# Side-chain requirements of a minibinder for an HTH asnC-type domain-containing protein

The target was an HTH asnC-type domain-containing protein.

Target sequence: MDDTDRAILRELQIDGRIPYADLGPKVGLSPSAARLRLQRLIDAKVVQVVGVTDPMTMGRQAMALLGVRIDGDPRAVADELSRHDEVVYTVLTAGGFDLFAEVVCSQPRDLLDFINDVVRPVEGVASVENFPYFGIHTHRFLWHVD

Starting binder sequence: SSEEEREWEAGMLKLIRLMYDIYRSQVEAGASEESIQRILRALYSVLEVALRSNSPELRALAREMQRRLAQ

Backbone model:
Amino acid sequence: MDDTDRAILRELQIDGRIPYADLGPKVGLSPSAARLRLQRLIDAKVVQVVGVTDPMTMGRQAMALLGVRIDGDPRAVADELSRHDEVVYTVLTAGGFDLFAEVVCSQPRDLLDFINDVVRPVEGVASVENFPYFGIHTHRFLWHVD
Amino acid sequence: SSEEEREWEAGMLKLIRLMYDIYRSQVEAGASEESIQRILRALYSVLEVALRSNSPELRALAREMQRRLAQ
């Protein structure tokens, strides 16, 4: 894997939706040359294309990031939230929120129920702000090493 | 400990990328300006934390995100 291949992978990490017409110039290639290079990386299993344009998947799931303010021990709240399969990610922060949690539910109503019935009642949770995903995510390239 | 700091750094890097993805998803879906401004305020708050961190990678990501958001 040469320096041009590394530049392509770096640009894909920045923008997984980058068109070939934009990718090529950024890495010193024509659009067609960039396409050929990327196809070789895909064929060699260095890069995997993952599409997230399935309306059934997006229409069946409600995804949101929750900003949580906490009175008490933020680690105890993070531990409790992480016990739930709906919570796929937590991080302790500072500033306006003490914790962020990513939540995935089957339907929008399930998300509201989860927030109100599971998250808000956790000891130490003072407030929850909901940052929902809207629409369908774009394609993402996944980079894996075998 | 340095292990706890690395874990925190990894979490913050993921959070910033996730919040940017949420922002982009809302813009692409034509979400209300109020919804977009709510995620932007939260994202800028997290970027301020990242800029004050001891992590060069977090500071670099935060500066890149500020640049993208200013466009």

Nothing was measured in the laboratory; all structures and effects on binding are computational predictions.

## Binder helices 1 and 2 against the target's strands

The first trial changed binder aspartate 21 to glycine and serine 45 to valine, and scored far below the parent sequence, which at this stage was the starting design. Asp21 had made no stable contact, and Ser45 had only grazed target Gly96. The variant had no reliable pose. Glycine may have destabilised helix 1, or valine crowded the target loop, but the effects could not be separated.

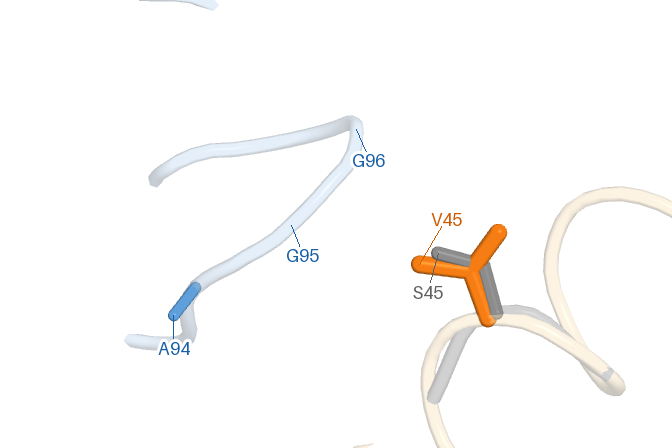
Serine 45 to valine, overlaid on the earlier pose near target Ala94, Gly95 and Gly96, with the old side chain gray, the new one orange and target residues blue. In every panel, a dashed line is a polar contact in that particular model; the text follows the consensus of the predictions, so the two can differ.

Changing isoleucine 39 to threonine, in helix 2, gave a design that scored below the parent sequence. Ile39 had rested against target Phe131, which the smaller, more polar threonine scarcely reached. Binder Lys14 gained a salt bridge to target Glu102, but binder Ser25 and Gln26 lost their hydrogen bonds to the target backbone. The aromatic ring probably needed a fuller nonpolar partner.

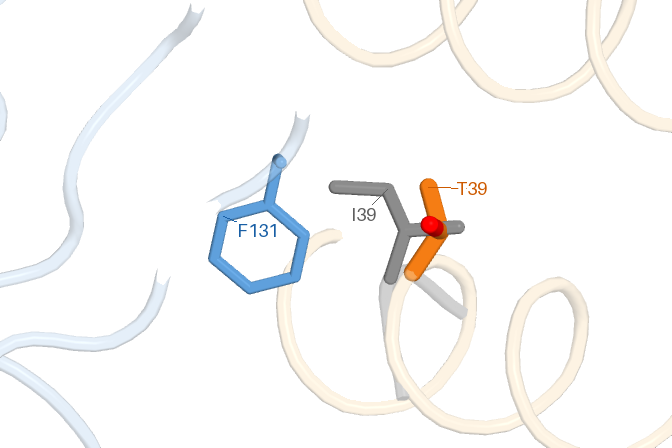
Isoleucine 39 to threonine beside target Phe131.

With methionine 19 to valine and aspartate 21 to valine, the binder scored level with the parent sequence, which was retained. Met19 had lain against target Leu65 and Phe100, whereas Val19 only brushed Leu65. Val21 reached target Phe141 as the pose shifted, so one hydrophobic contact may have offset the loss of another.

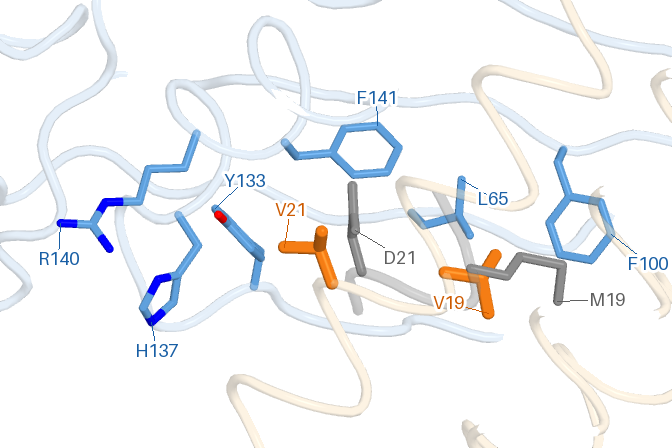
Methionine 19 and aspartate 21 to valine, with target Leu65, Phe100 and Phe141.

The next trial paired lysine 14 to methionine with alanine 42 to isoleucine and scored far below the parent sequence. Lys14 had packed against target Tyr89 and Ala42 against target Phe131, but the variant could not be placed with confidence. A branched side chain may not have fitted where alanine already met the ring, although either substitution could have been responsible.

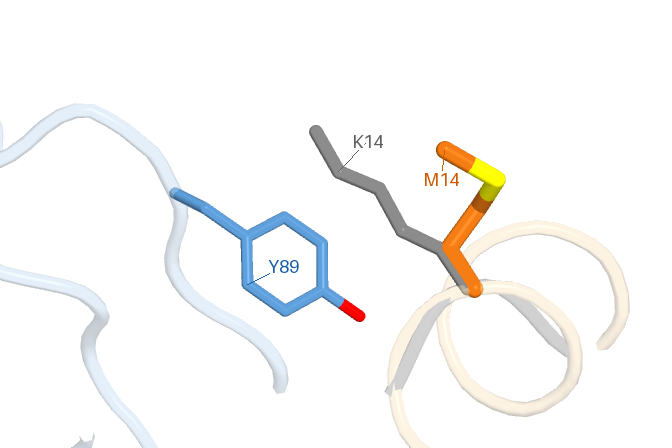
Lysine 14 to methionine, overlaid on the earlier pose beside target Tyr89.

Isoleucine 22 to threonine, made alone, scored far below the parent sequence. Ile22 had contacted target Leu65 and Tyr133 from helix 1, and no dependable pose remained without it. A hydroxyl group was probably poorly tolerated against this hydrophobic surface.

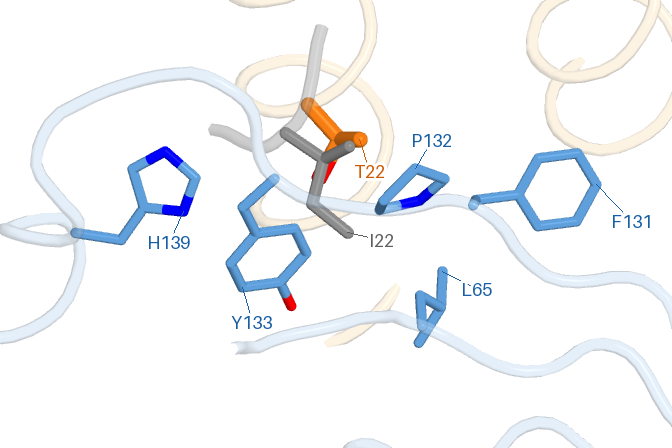
Isoleucine 22 to threonine near target Leu65, Phe131 and Tyr133.

A variant carrying lysine 14 to phenylalanine and isoleucine 22 to leucine scored below the parent sequence. Phe14 kept target Tyr89 and added target Arg35, Leu36 and Gln39, while Leu22 kept target Tyr133 but exchanged Leu65 for Phe131. Binder Ser25 and Gln26 again lost their hydrogen bonds, which may have outweighed the broader packing.

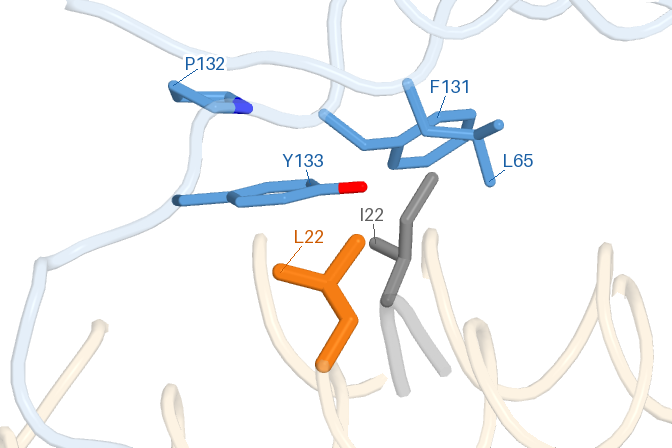
Isoleucine 22 to leucine among target Leu65, Phe131, Pro132 and Tyr133.

## Around target Glu129 to Phe134

When arginine 38 was changed to histidine, the design scored below the parent sequence. From helix 2, Arg38 had formed a salt bridge with target Glu129 and a hydrogen bond to the backbone of target Asn130. Histidine hydrogen-bonded to Glu129 and touched target Phe131, but, being shorter and mostly uncharged, it apparently could not replace those interactions.

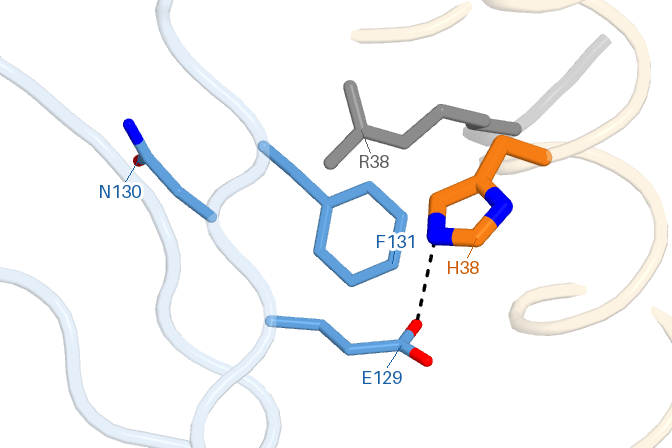
Arginine 38 to histidine with target Glu129, Asn130 and Phe131.

Aspartate 21 to serine, together with isoleucine 22 to valine, scored above the parent sequence and was carried forward. Ser21 lightly touched target Tyr133, where aspartate had lacked a steady partner, and Val22 packed against target Phe131 in place of Leu65 and Tyr133. Neither substitution could be credited alone. Valine has nearly the shape of threonine, however, which suggested that polarity had been the earlier difficulty at position 22.

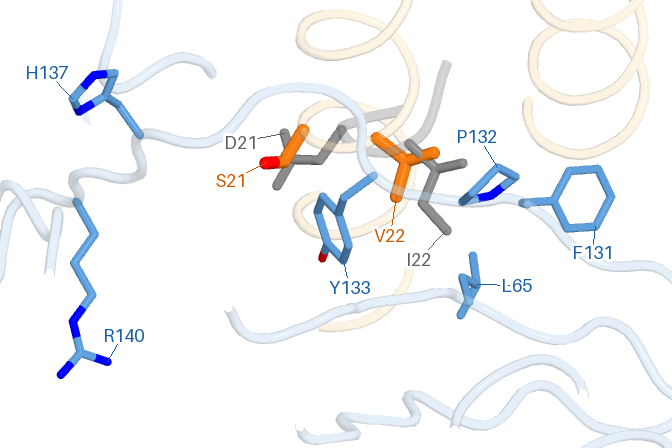
Aspartate 21 to serine and isoleucine 22 to valine, with target Leu65, Phe131 and Tyr133.

The combination of tyrosine 20 to threonine and serine 35 to glutamate scored far below the new parent sequence. Tyr20 had made no lasting contact, and Ser35 had only skimmed target Phe134. These sparse contacts did not explain why the variant lacked a reliable pose.

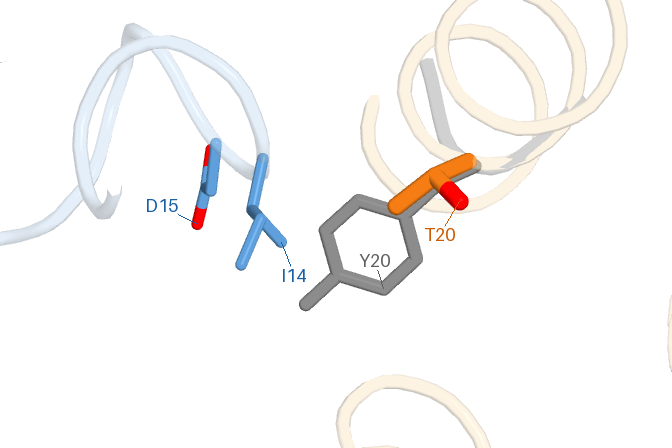
Tyrosine 20 to threonine, overlaid on the earlier pose near target Ile14 and Asp15.

Changing leucine 18 to glutamate and methionine 19 to phenylalanine produced a variant that scored far below the parent sequence. Leu18 had packed against target Leu65, Tyr89 and Glu102, and Met19 against target Leu65 and Phe100. No confident placement emerged. Plausible causes were a buried carboxylate beside Glu102, a rigid ring replacing flexible methionine, or both.

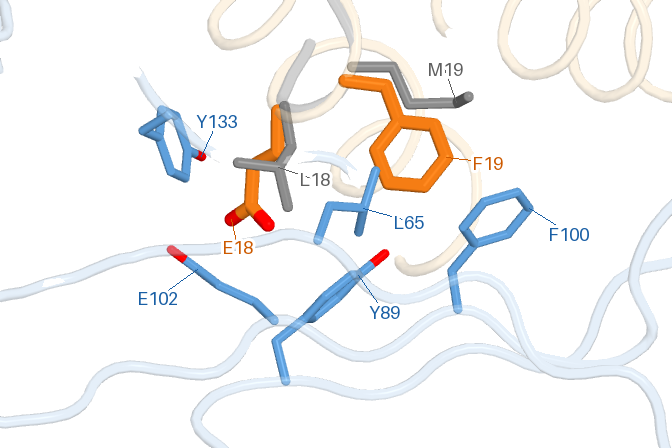
Leucine 18 to glutamate and methionine 19 to phenylalanine, overlaid on the earlier pose near target Leu65, Phe100 and Glu102.

On its own, arginine 38 to glutamate scored far below the parent sequence. The substitution put a negative charge where arginine had paired with target Glu129, and the pose became uncertain. Together with the histidine result, this suggested a preference for positive charge, with loss of charge costly and its reversal costlier.

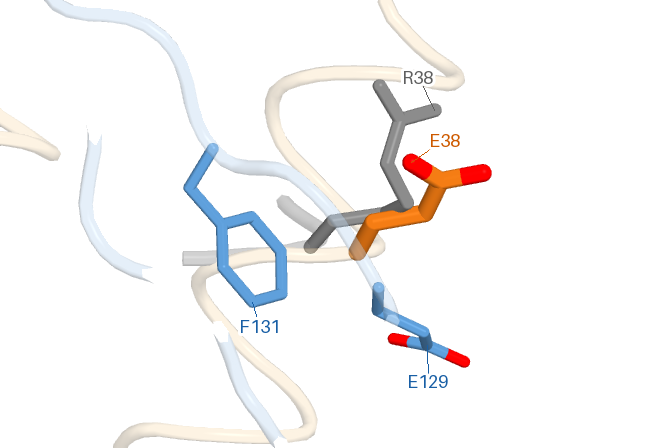
Arginine 38 to glutamate near target Glu129 and Phe131.

The trial of valine 22 to isoleucine with glutamine 26 to tyrosine scored above the parent sequence and replaced it. Ile22 returned from target Phe131 to Leu65 and Tyr133. Tyr26 preserved glutamine's hydrogen bond to the backbone of target Pro132 and its contact with Phe134, while also packing against the proline, a favourable partner for aromatic rings. Binder Ser45 gained a hydrogen bond to the backbone of target Gly96, though binder Ser25 lost its bond to Phe134. Closer packing may have helped, but neither substitution was isolated.

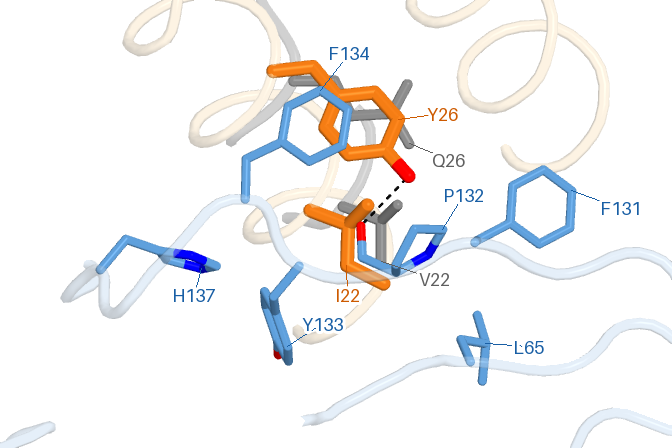
Valine 22 to isoleucine and glutamine 26 to tyrosine, with target Leu65, Pro132, Tyr133 and Phe134.

## Binder helix 3 and the neighbouring helices

Methionine 65 to alanine, in binder helix 3, scored above the parent sequence and was adopted. Methionine had made no steady contact, whereas Ala65 packed against target Trp143 in a shifted pose. Binder Arg17 and Tyr20 also met Trp143, and binder Arg24 reached target Phe141, while binder Tyr26, Ala29 and Ala31 parted from target Phe134. Shortening the side chain probably opened room for the tryptophan between helices 1 and 3.

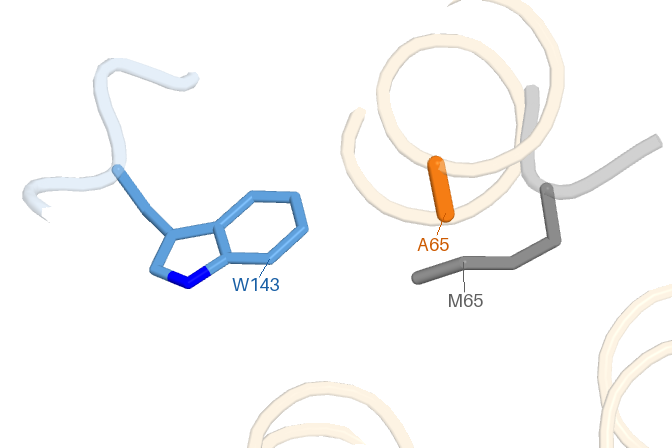
Methionine 65 to alanine beside target Trp143.

With isoleucine 39 changed to tyrosine, the design scored far below the parent sequence. Tyr39 still packed against target Phe131, and the contacts with target Phe134 returned. However, binder Leu18 lost target Leu65, binder Glu28 its salt bridge to target Arg140, and binder Leu61 its contact with target Val145. The bulky ring may have disturbed the fit; with threonine too slight, isoleucine appeared well matched here.

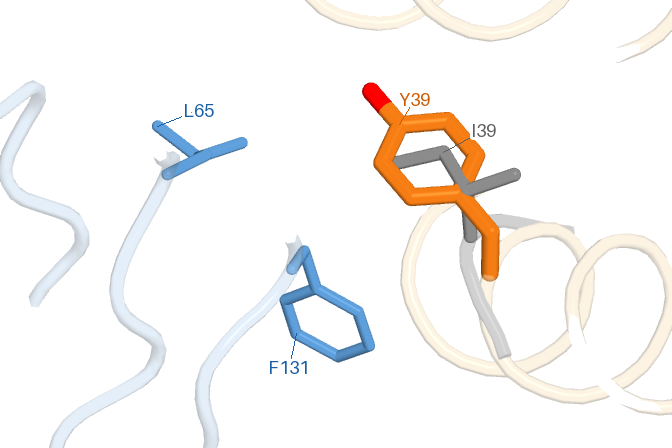
Isoleucine 39 to tyrosine near target Leu65 and Phe131, with the old binder overlaid on the new pose.

Arginine 68 to methionine scored on a par with the parent sequence and was not kept. Arg68, in helix 3, had hydrogen-bonded to the backbone of target Leu142 and lain against Trp143, whereas methionine found no stable partner. Contacts with target Arg140, Phe141 and Val145 also disappeared, suggesting that these interactions with the target's tail were individually dispensable.

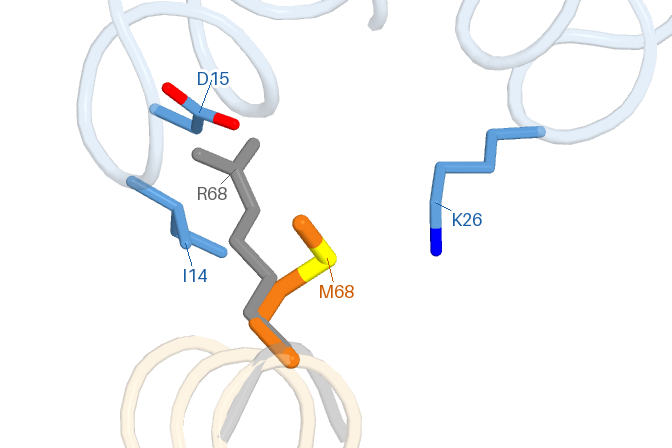
Arginine 68 to methionine, with target Ile14, Asp15 and Lys26 and the old binder overlaid on the new pose.

A design with leucine 15 to methionine and glutamate 28 to aspartate scored below the parent sequence. Met15 retained leucine's contacts with target Leu65, Val91 and Phe100, but the shorter Asp28 lost the salt bridge to target Arg140. Binder Ser45 and Arg68 lost their backbone hydrogen bonds, although binder Glu4 gained a salt bridge to target Arg75. The contacts did not establish which substitution was responsible.

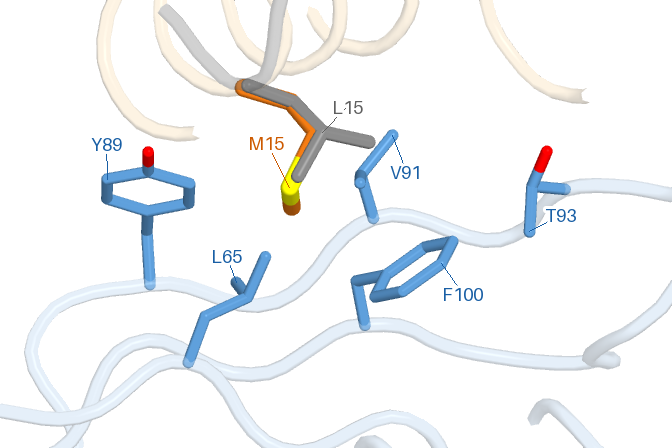
Leucine 15 to methionine among target Leu65, Val91 and Phe100.

Methionine 12 to isoleucine, combined with isoleucine 39 to aspartate, scored far below the parent sequence. Met12 had rested on target Val91 and Ile39 on target Phe131; the variant yielded no trustworthy pose. A carboxylate against Phe131 was a likely cause, given the threonine result, though position 12 could have contributed.

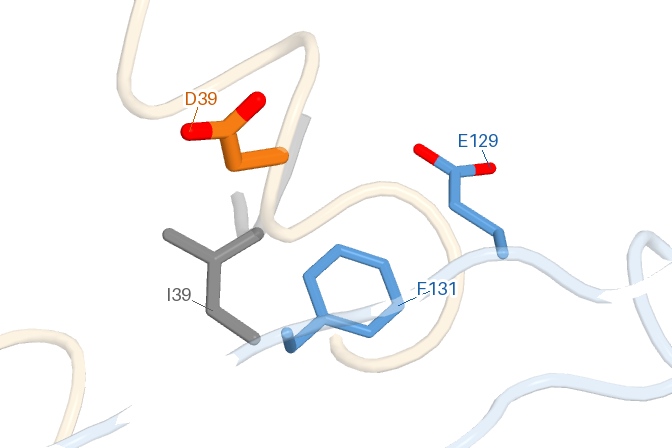
Isoleucine 39 to aspartate, overlaid on the earlier pose near target Glu129 and Phe131.

Serine 25 to alanine with glutamate 28 to arginine scored much the same as the parent sequence, which stayed in place. Ser25 had hydrogen-bonded to target His137 and Glu28 had paired with target Arg140, while neither replacement made steady contact. These polar interactions therefore seemed to contribute little, and the lost salt bridge alone was unlikely to explain the earlier Asp28 variant.

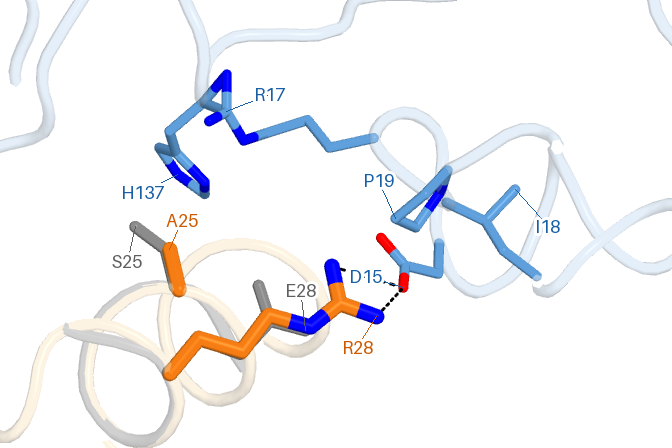
Serine 25 to alanine and glutamate 28 to arginine, with target Asp15, Arg17 and His137 and the old binder overlaid on the new pose.

Changing serine 21 to arginine left the design scoring about even with the parent sequence, and it was not adopted. Ser21 had packed against target Thr138 and hydrogen-bonded to its backbone, whereas Arg21 only grazed target Ile136. The pose shifted, and binder Arg17, Tyr20 and Arg24 lost their contacts with target Trp143 and Phe141. The contacts did not explain why this cost so little.

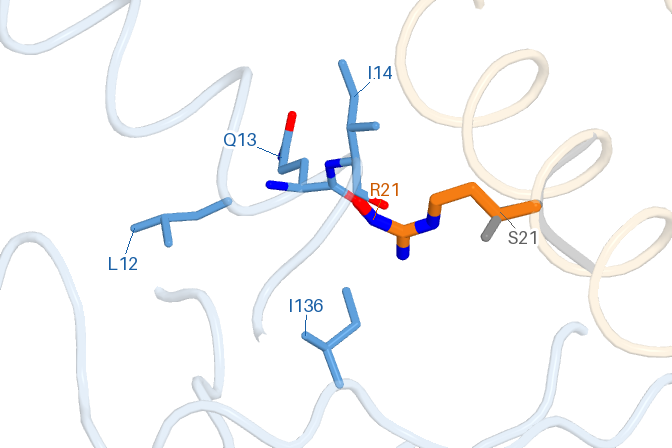
Serine 21 to arginine, with target Gln13, Ile14 and Ile136 and the old binder overlaid on the new pose.

## The interface as a whole

The best design carried aspartate 21 to serine, glutamine 26 to tyrosine and methionine 65 to alanine, with isoleucine restored at position 22. It scored far above the starting design, and its interface was predicted with confidence.

Final binder sequence: SSEEEREWEAGMLKLIRLMYSIYRSYVEAGASEESIQRILRALYSVLEVALRSNSPELRALAREAQRRLAQ

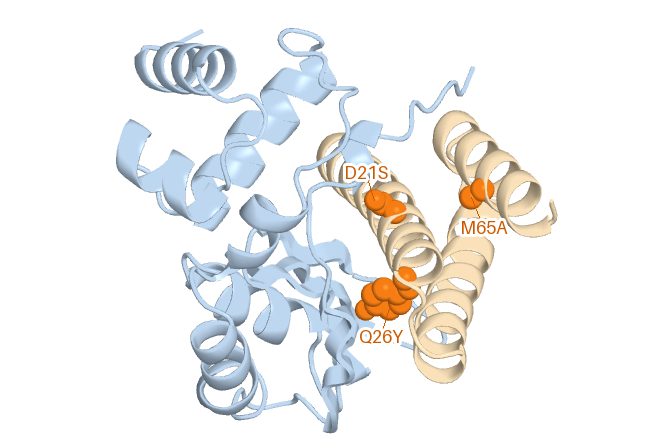
The final complex, with the target pale blue, the binder pale orange and side chains differing from the start as orange spheres.

The predictions favoured a hydrophobic core in which binder Met12, Leu15, Leu18, Met19, Ile22 and Val46 covered target Leu65, Val91, Phe100 and Tyr133, with binder Ile39 and Ala42 against target Phe131. Single substitutions gave the clearest support to a nonpolar residue at binder position 22, a medium-sized aliphatic one at 39, arginine at 38 opposite target Glu129, and a small residue at 65 beside target Trp143. Binder Ser21 and Tyr26 were favoured only in combination with other substitutions, and binder Trp8, hydrogen-bonded to the backbone of target Leu92, went untested.

Binder positions 21, 25, 28 and 68, facing the target's tail, appeared more tolerant of change. The predictions argued against polar residues in the hydrophobic core, a bulky ring at binder position 39 and, especially, a negative charge facing target Glu129.